# Reading an antibody interface with FlgC

The target is the bacterial flagellar basal-body rod protein FlgC: MGFFDSVDISASGMTAERFKMDVIAQNIANVNTSKTVSGEPYRRHMAIVTPDYNEQKFVVPVGEFDSEEPKLQGKGVKVSGVATDPSDAKRVYDPSHPDADKDGYVLMPNVDIITEMTSMIQASRAYEANATAIESAKGMAMKALEMGSR

The starting binder is an antibody Fv: VH: QVQLQQSGPRLVRPSQTLSLTCAISGDSITNILAEWSWIRQSPSRGLEWLGRTYFIGSWQNDYAVSVKSRITVNPDTSRNQFTLQLNSVTPEDTALYYCAREFLDGLKSHFRYFDYWGQGTLVTVSS VL: QSALTQPASVSGSPGQSITISCTGTSSFDLSIRPVNWYQQHPDKAPKVLLYEASNRASGVSSRFSGSKSGNTASLTISGLQAEDQADYHCSSRAAVEEDVFGGGTKLTVL

The site lies on FlgC helices and combines nonpolar surface, including I28, M117, M120 and I121, with charged residues such as R18, D22, R125, E128, E135 and K138. Binder residues are marked HC (heavy chain) or LC (light chain) and numbered sequentially along each chain; unmarked residues belong to FlgC.

All structures and binding changes here are computational predictions, with no experimental measurement behind them. Each step compares one substitution with the template, the best design so far.

## Step 1: HC G106P

What happens when proline replaces this glycine in CDR-H3?

Result: HC G106P is predicted to boost binding greatly. Glycine only grazes A25, I28 and M120, whereas the proline ring rests against I28 and M120. Nearby, HC H110 gains a hydrogen bond to R18, while HC F111 loses its packing with M21. Proline probably helps by covering nonpolar surface, and it may also stiffen the loop. This variant becomes the template.

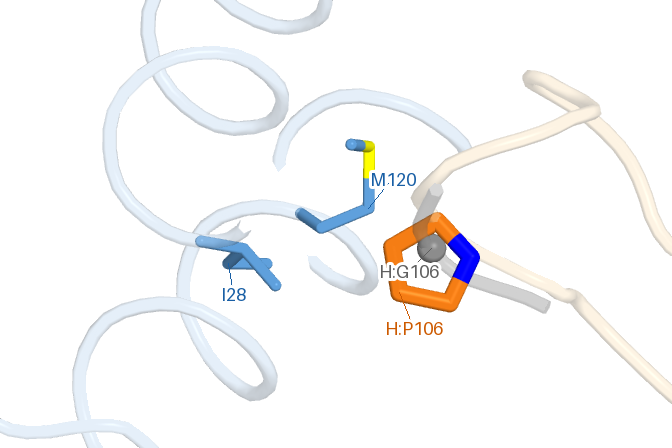
HC G106P beside I28 and M120, with the old residue in gray, the new one in orange and FlgC residues in blue. Dashes in these pictures mark polar contacts in a single prediction; the description keeps to bonds found in a majority of the models.

## Step 2: LC A94V

How does a branched valine compare with alanine in CDR-L3?

Result: LC A94V is predicted to diminish binding. Alanine has no lasting contact with FlgC, and valine only brushes T132. These contacts do not explain the loss, though the added bulk might disturb the loop. The template keeps alanine.

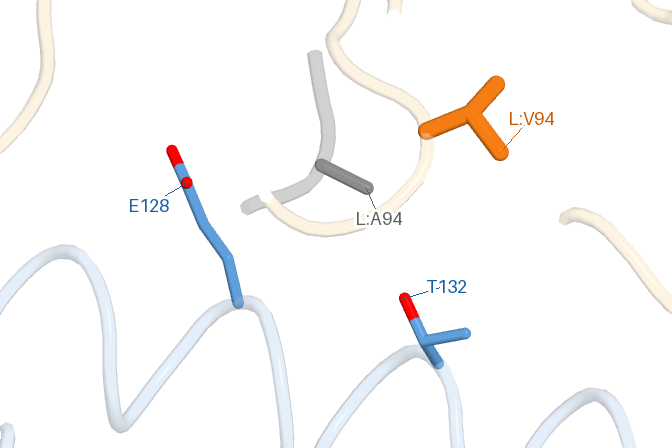
LC A94V with FlgC residues E128 and T132.

## Step 3: LC A95S

Does adding a hydroxyl to the next CDR-L3 alanine matter?

Result: LC A95S is predicted to be harmless, leaving binding about the same. A glancing contact with E128 gives way to one with T132, and HC H110 stops packing against R18. The hydroxyl finds no hydrogen-bond partner on FlgC, which may be why it adds nothing. The template stands.

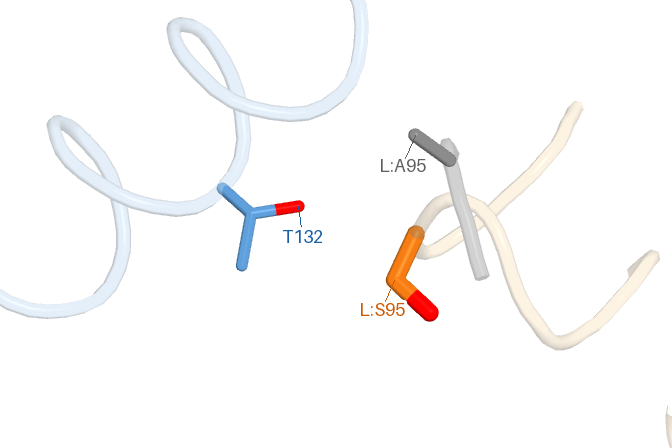
LC A95S near T132, with the earlier binder superimposed on the new pose.

## Step 4: LC F28L

What follows from trading an aromatic ring in CDR-L1 for leucine?

Result: LC F28L is predicted to be helpful. Both side chains merely skim E135, so their own contacts do not account for the gain. Packing against E135 does pass from LC R33 to LC D29, suggesting that leucine lets the loop settle differently. The substitution joins HC G106P in the template.

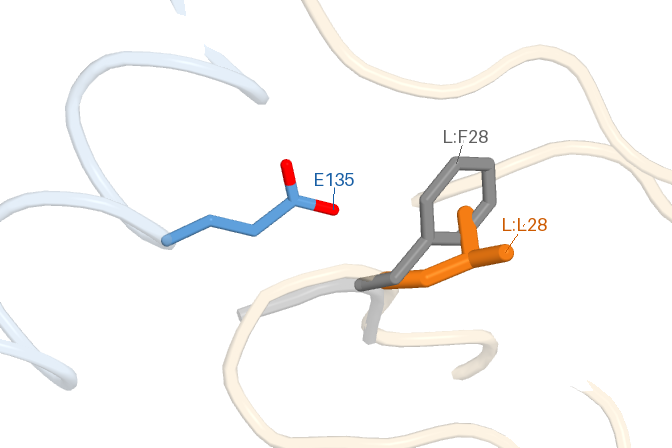
LC F28L next to FlgC residue E135.

## Step 5: HC L33F

How does the reverse exchange, leucine to phenylalanine, fare in CDR-H1?

Result: HC L33F is predicted to be harmful. Leucine lies against M117, and phenylalanine extends that contact to M120 and I121. However, HC L104 loses its packing with M120, as does HC P106 with I28. The ring seems to compete with CDR-H3 for the same nonpolar patch, so its wider reach comes at its neighbors' expense. Leucine stays.

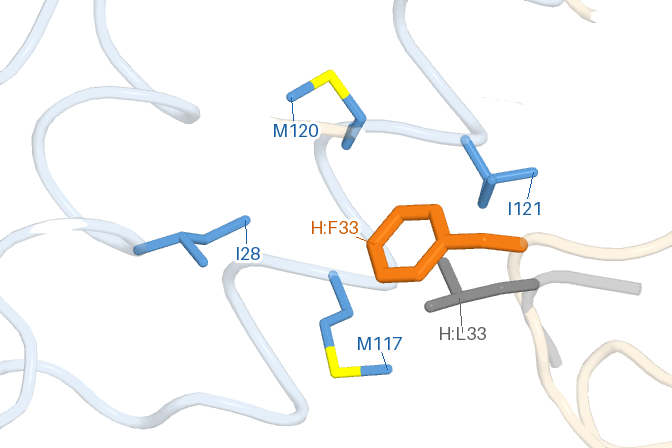
HC L33F among I28, M117, M120 and I121.

## Step 6: LC S26T

What does threonine's extra methyl group do at this CDR-L1 serine?

Result: Predicted binding is essentially unchanged by LC S26T. Serine lightly touches E135 and M142, and threonine retains only the faint contact with E135. Neither appears to contribute much from the rim of the interface, and the substitution is not kept.

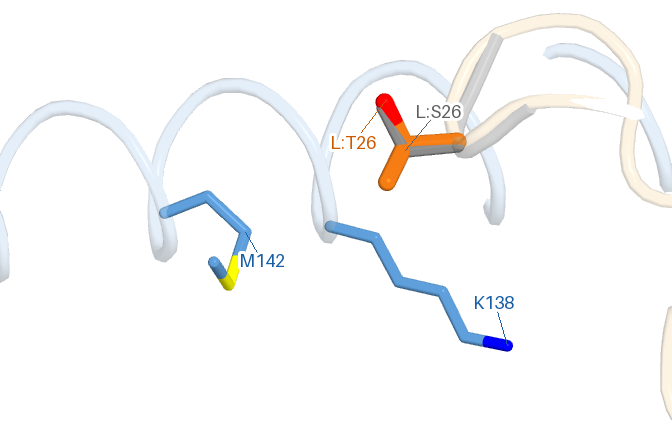
LC S26T with FlgC residues K138 and M142.

## Step 7: LC R33Y

What is the effect of putting tyrosine in place of this CDR-L1 arginine?

Result: LC R33Y is predicted to diminish binding sharply. Arginine sits against A131, hydrogen-bonds to T132 and forms a salt bridge with E135. The tyrosine variant cannot be placed reliably on FlgC, so its contacts are unknown. Losing the positive charge opposite E135 is a plausible cause. The template retains arginine.

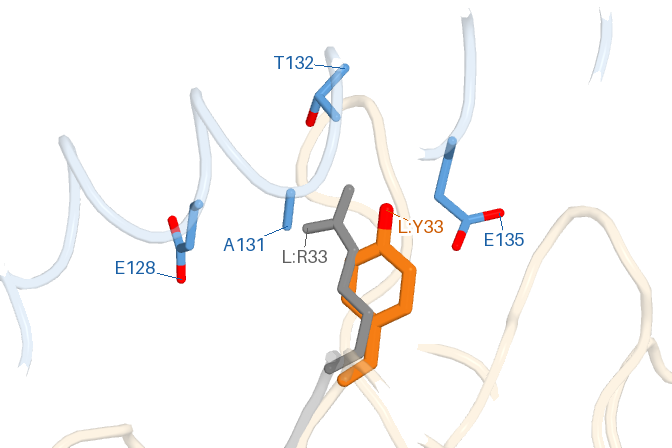
LC R33Y shown with E128, A131, T132 and E135.

## Step 8: LC S26K

Does a long, positive lysine behave differently from serine at the edge of CDR-L1?

Result: LC S26K is predicted to be neutral. Where serine only grazes E135 and M142, lysine lies against M142, and HC F111 gains packing with E128. Lysine forms no salt bridge with FlgC, and contact between flexible side chains at the rim may be worth little. Serine remains.

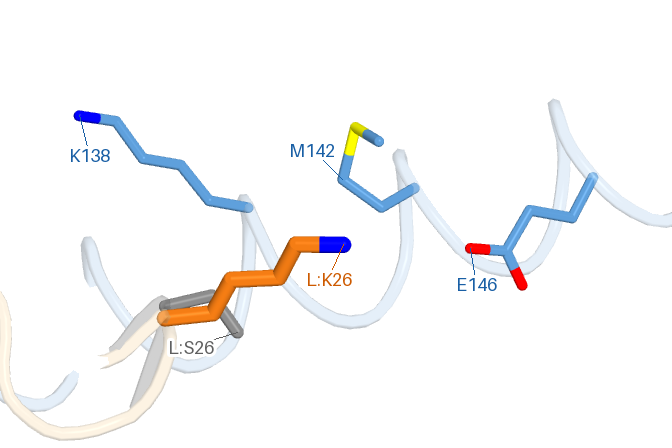
LC S26K near K138, M142 and E146.

## Step 9: HC F111P

How does proline fare in place of this CDR-H3 phenylalanine?

Result: HC F111P is predicted to be very harmful. Phenylalanine packs against Y127, while proline scarcely reaches R18. The neighboring HC H110 also loses its packing with R18 and M21 and its hydrogen bond to D22.

HC S109 takes over the contacts with M21 and D22, and LC R33 gains packing with E135, but these apparently cannot compensate. Besides removing the aromatic ring, proline probably reshapes this stretch of backbone. The template is unchanged.

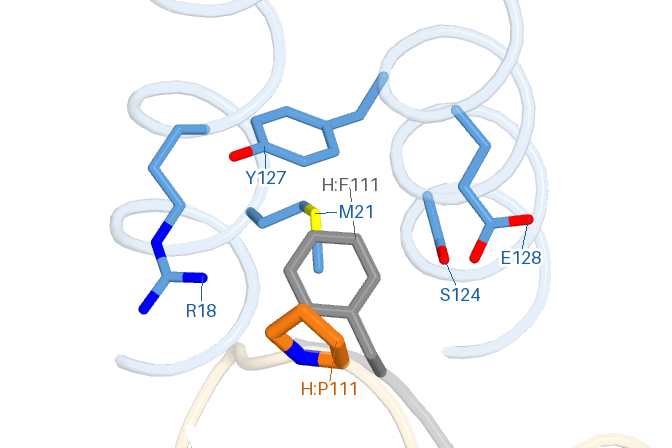
HC F111P with R18, M21, S124, Y127 and E128.

## Step 10: HC R112W

What comes of replacing a CDR-H3 arginine with tryptophan?

Result: HC R112W makes little difference to predicted binding. Arginine just brushes I121, whereas tryptophan spreads across I121, S124 and R125. The position evidently has room for a large ring, but the contacts do not explain why the extra packing brings no gain. It is not carried forward.

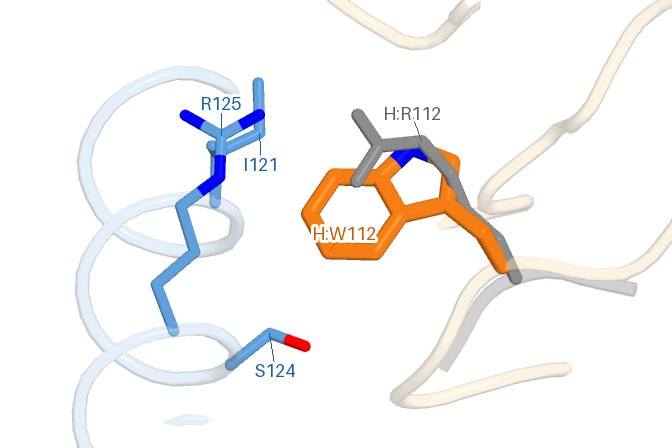
HC R112W beside I121, S124 and R125.

## Step 11: HC Y54E

What happens when a CDR-H2 tyrosine becomes a negative glutamate?

Result: HC Y54E is predicted neither to boost nor to diminish binding. Tyrosine's slight contact with R125 becomes a salt bridge, and HC F111 gains packing with E128. R125 already has an acidic partner in HC E35, and the cost of stripping water from another charge may cancel the attraction. The template keeps tyrosine.

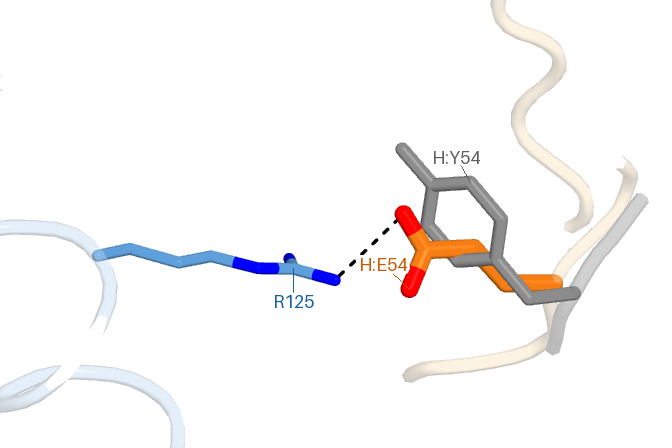
HC Y54E opposite FlgC residue R125.

## Step 12: LC R33H

Can histidine stand in for the CDR-L1 arginine?

Result: LC R33H is predicted to diminish binding, though less severely than tyrosine. Histidine packs against E135 and hydrogen-bonds to it, and LC I32 also gains packing there. Gone are arginine's salt bridge and its contacts with A131 and T132. Shorter and usually uncharged, histidine seems to preserve only part of arginine's polar role. Arginine stays.

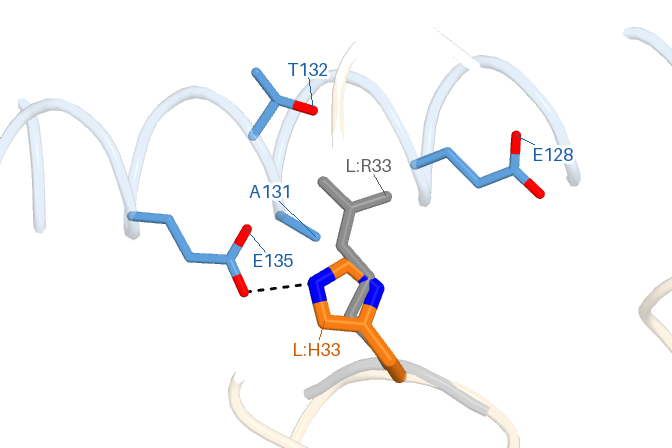
LC R33H among E128, A131, T132 and E135.

## Step 13: HC I56Y

Does the longer reach of tyrosine matter at this CDR-H2 isoleucine?

Result: With HC I56Y, predicted binding holds about level. Isoleucine makes no consistent contact with FlgC, while tyrosine leans on I121 and R125, and HC F111 picks up packing with E128. Other binder residues already engage I121 and R125, which may leave little to gain. The template stands.

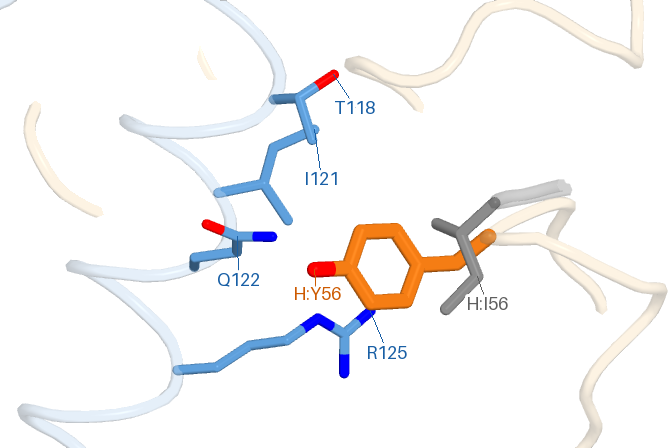
HC I56Y with T118, I121, Q122 and R125.

## Step 14: LC E97D

What does shortening an acidic side chain in CDR-L3 do?

Result: LC E97D is predicted to be harmless, without being helpful. Glutamate sits near the likewise negative E128. Aspartate adds a salt bridge with R125 but remains close to E128, so the likely repulsion persists and may limit any benefit. The substitution is left out.

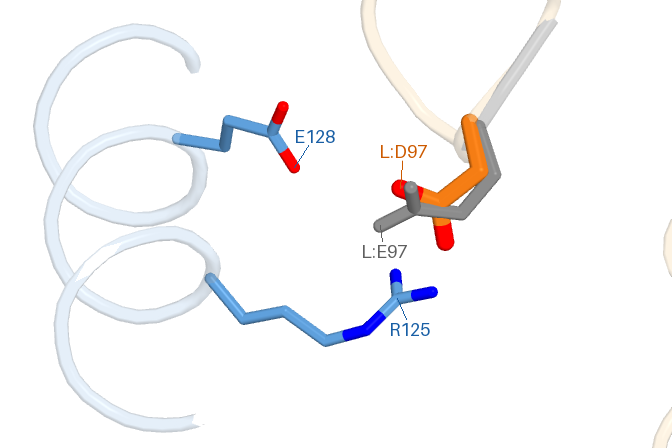
LC E97D near R125 and E128.

## Step 15: LC R33F

How does a wholly nonpolar ring compare with the CDR-L1 arginine?

Result: LC R33F is predicted to be strongly harmful. Phenylalanine packs against A131 and E135 but offers neither the hydrogen bond to T132 nor the salt bridge. LC D29 loses its packing and backbone hydrogen bond with E135, and their negative charges now lie close together. LC I32 gains packing with E135, while HC H110 loses it with R18.

Taken with tyrosine and histidine, this suggests that arginine both pairs with E135 and helps the acidic LC D29 sit nearby. The template keeps it.

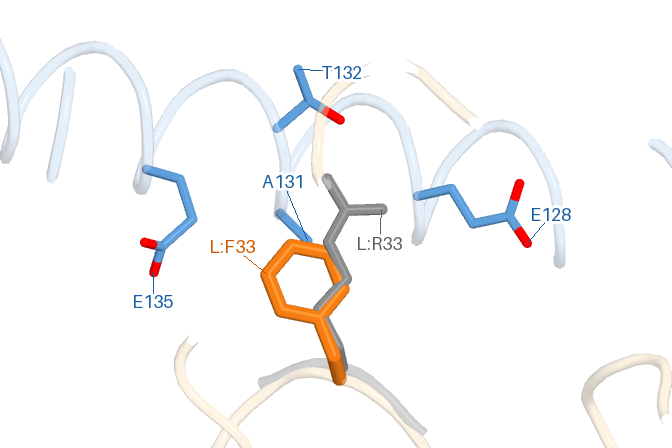
LC R33F beside E128, A131, T132 and E135.

## The best design

The best variant carries HC G106P and LC F28L: VH: QVQLQQSGPRLVRPSQTLSLTCAISGDSITNILAEWSWIRQSPSRGLEWLGRTYFIGSWQNDYAVSVKSRITVNPDTSRNQFTLQLNSVTPEDTALYYCAREFLDPLKSHFRYFDYWGQGTLVTVSS VL: QSALTQPASVSGSPGQSITISCTGTSSLDLSIRPVNWYQQHPDKAPKVLLYEASNRASGVSSRFSGSKSGNTASLTISGLQAEDQADYHCSSRAAVEEDVFGGGTKLTVL

It is predicted to bind far better than the starting design, and its interface is modelled with moderate confidence.

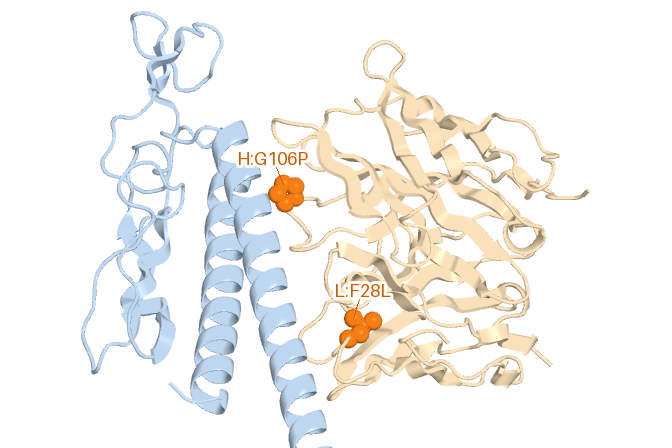
The whole final complex, with FlgC in pale blue, the binder in pale orange and the side chains that differ from the start as orange spheres.

## What FlgC wants from a binder

On the nonpolar patch formed by I28, A29, M117, M120 and I121, the predictions favor aliphatic side chains that fit together. Proline is much preferred to glycine at HC 106, and leucine to phenylalanine at HC 33. HC I32, HC L104 and HC L107 complete this cover, though they are not varied here.

Further along CDR-H3, the predictions favor the aromatic HC F111 against Y127, beside HC H110 and its hydrogen bonds to R18 and D22. In CDR-L1, they favor a long, positive arginine at LC 33, facing T132 and E135, and leucine over phenylalanine at LC 28. In the modelled interface, the acidic LC D29 also pairs with K138, and the nonpolar LC I32 covers M14, A131 and I134.

The predictions argue against rings at LC 33, proline at HC 111, valine at LC 94 and bulk that crowds CDR-H3. Extra packing from LC 26, HC 56 or HC 112 and further salt bridges to R125 bring no clear predicted gain, so a new contact is best judged together with what it costs and what it displaces.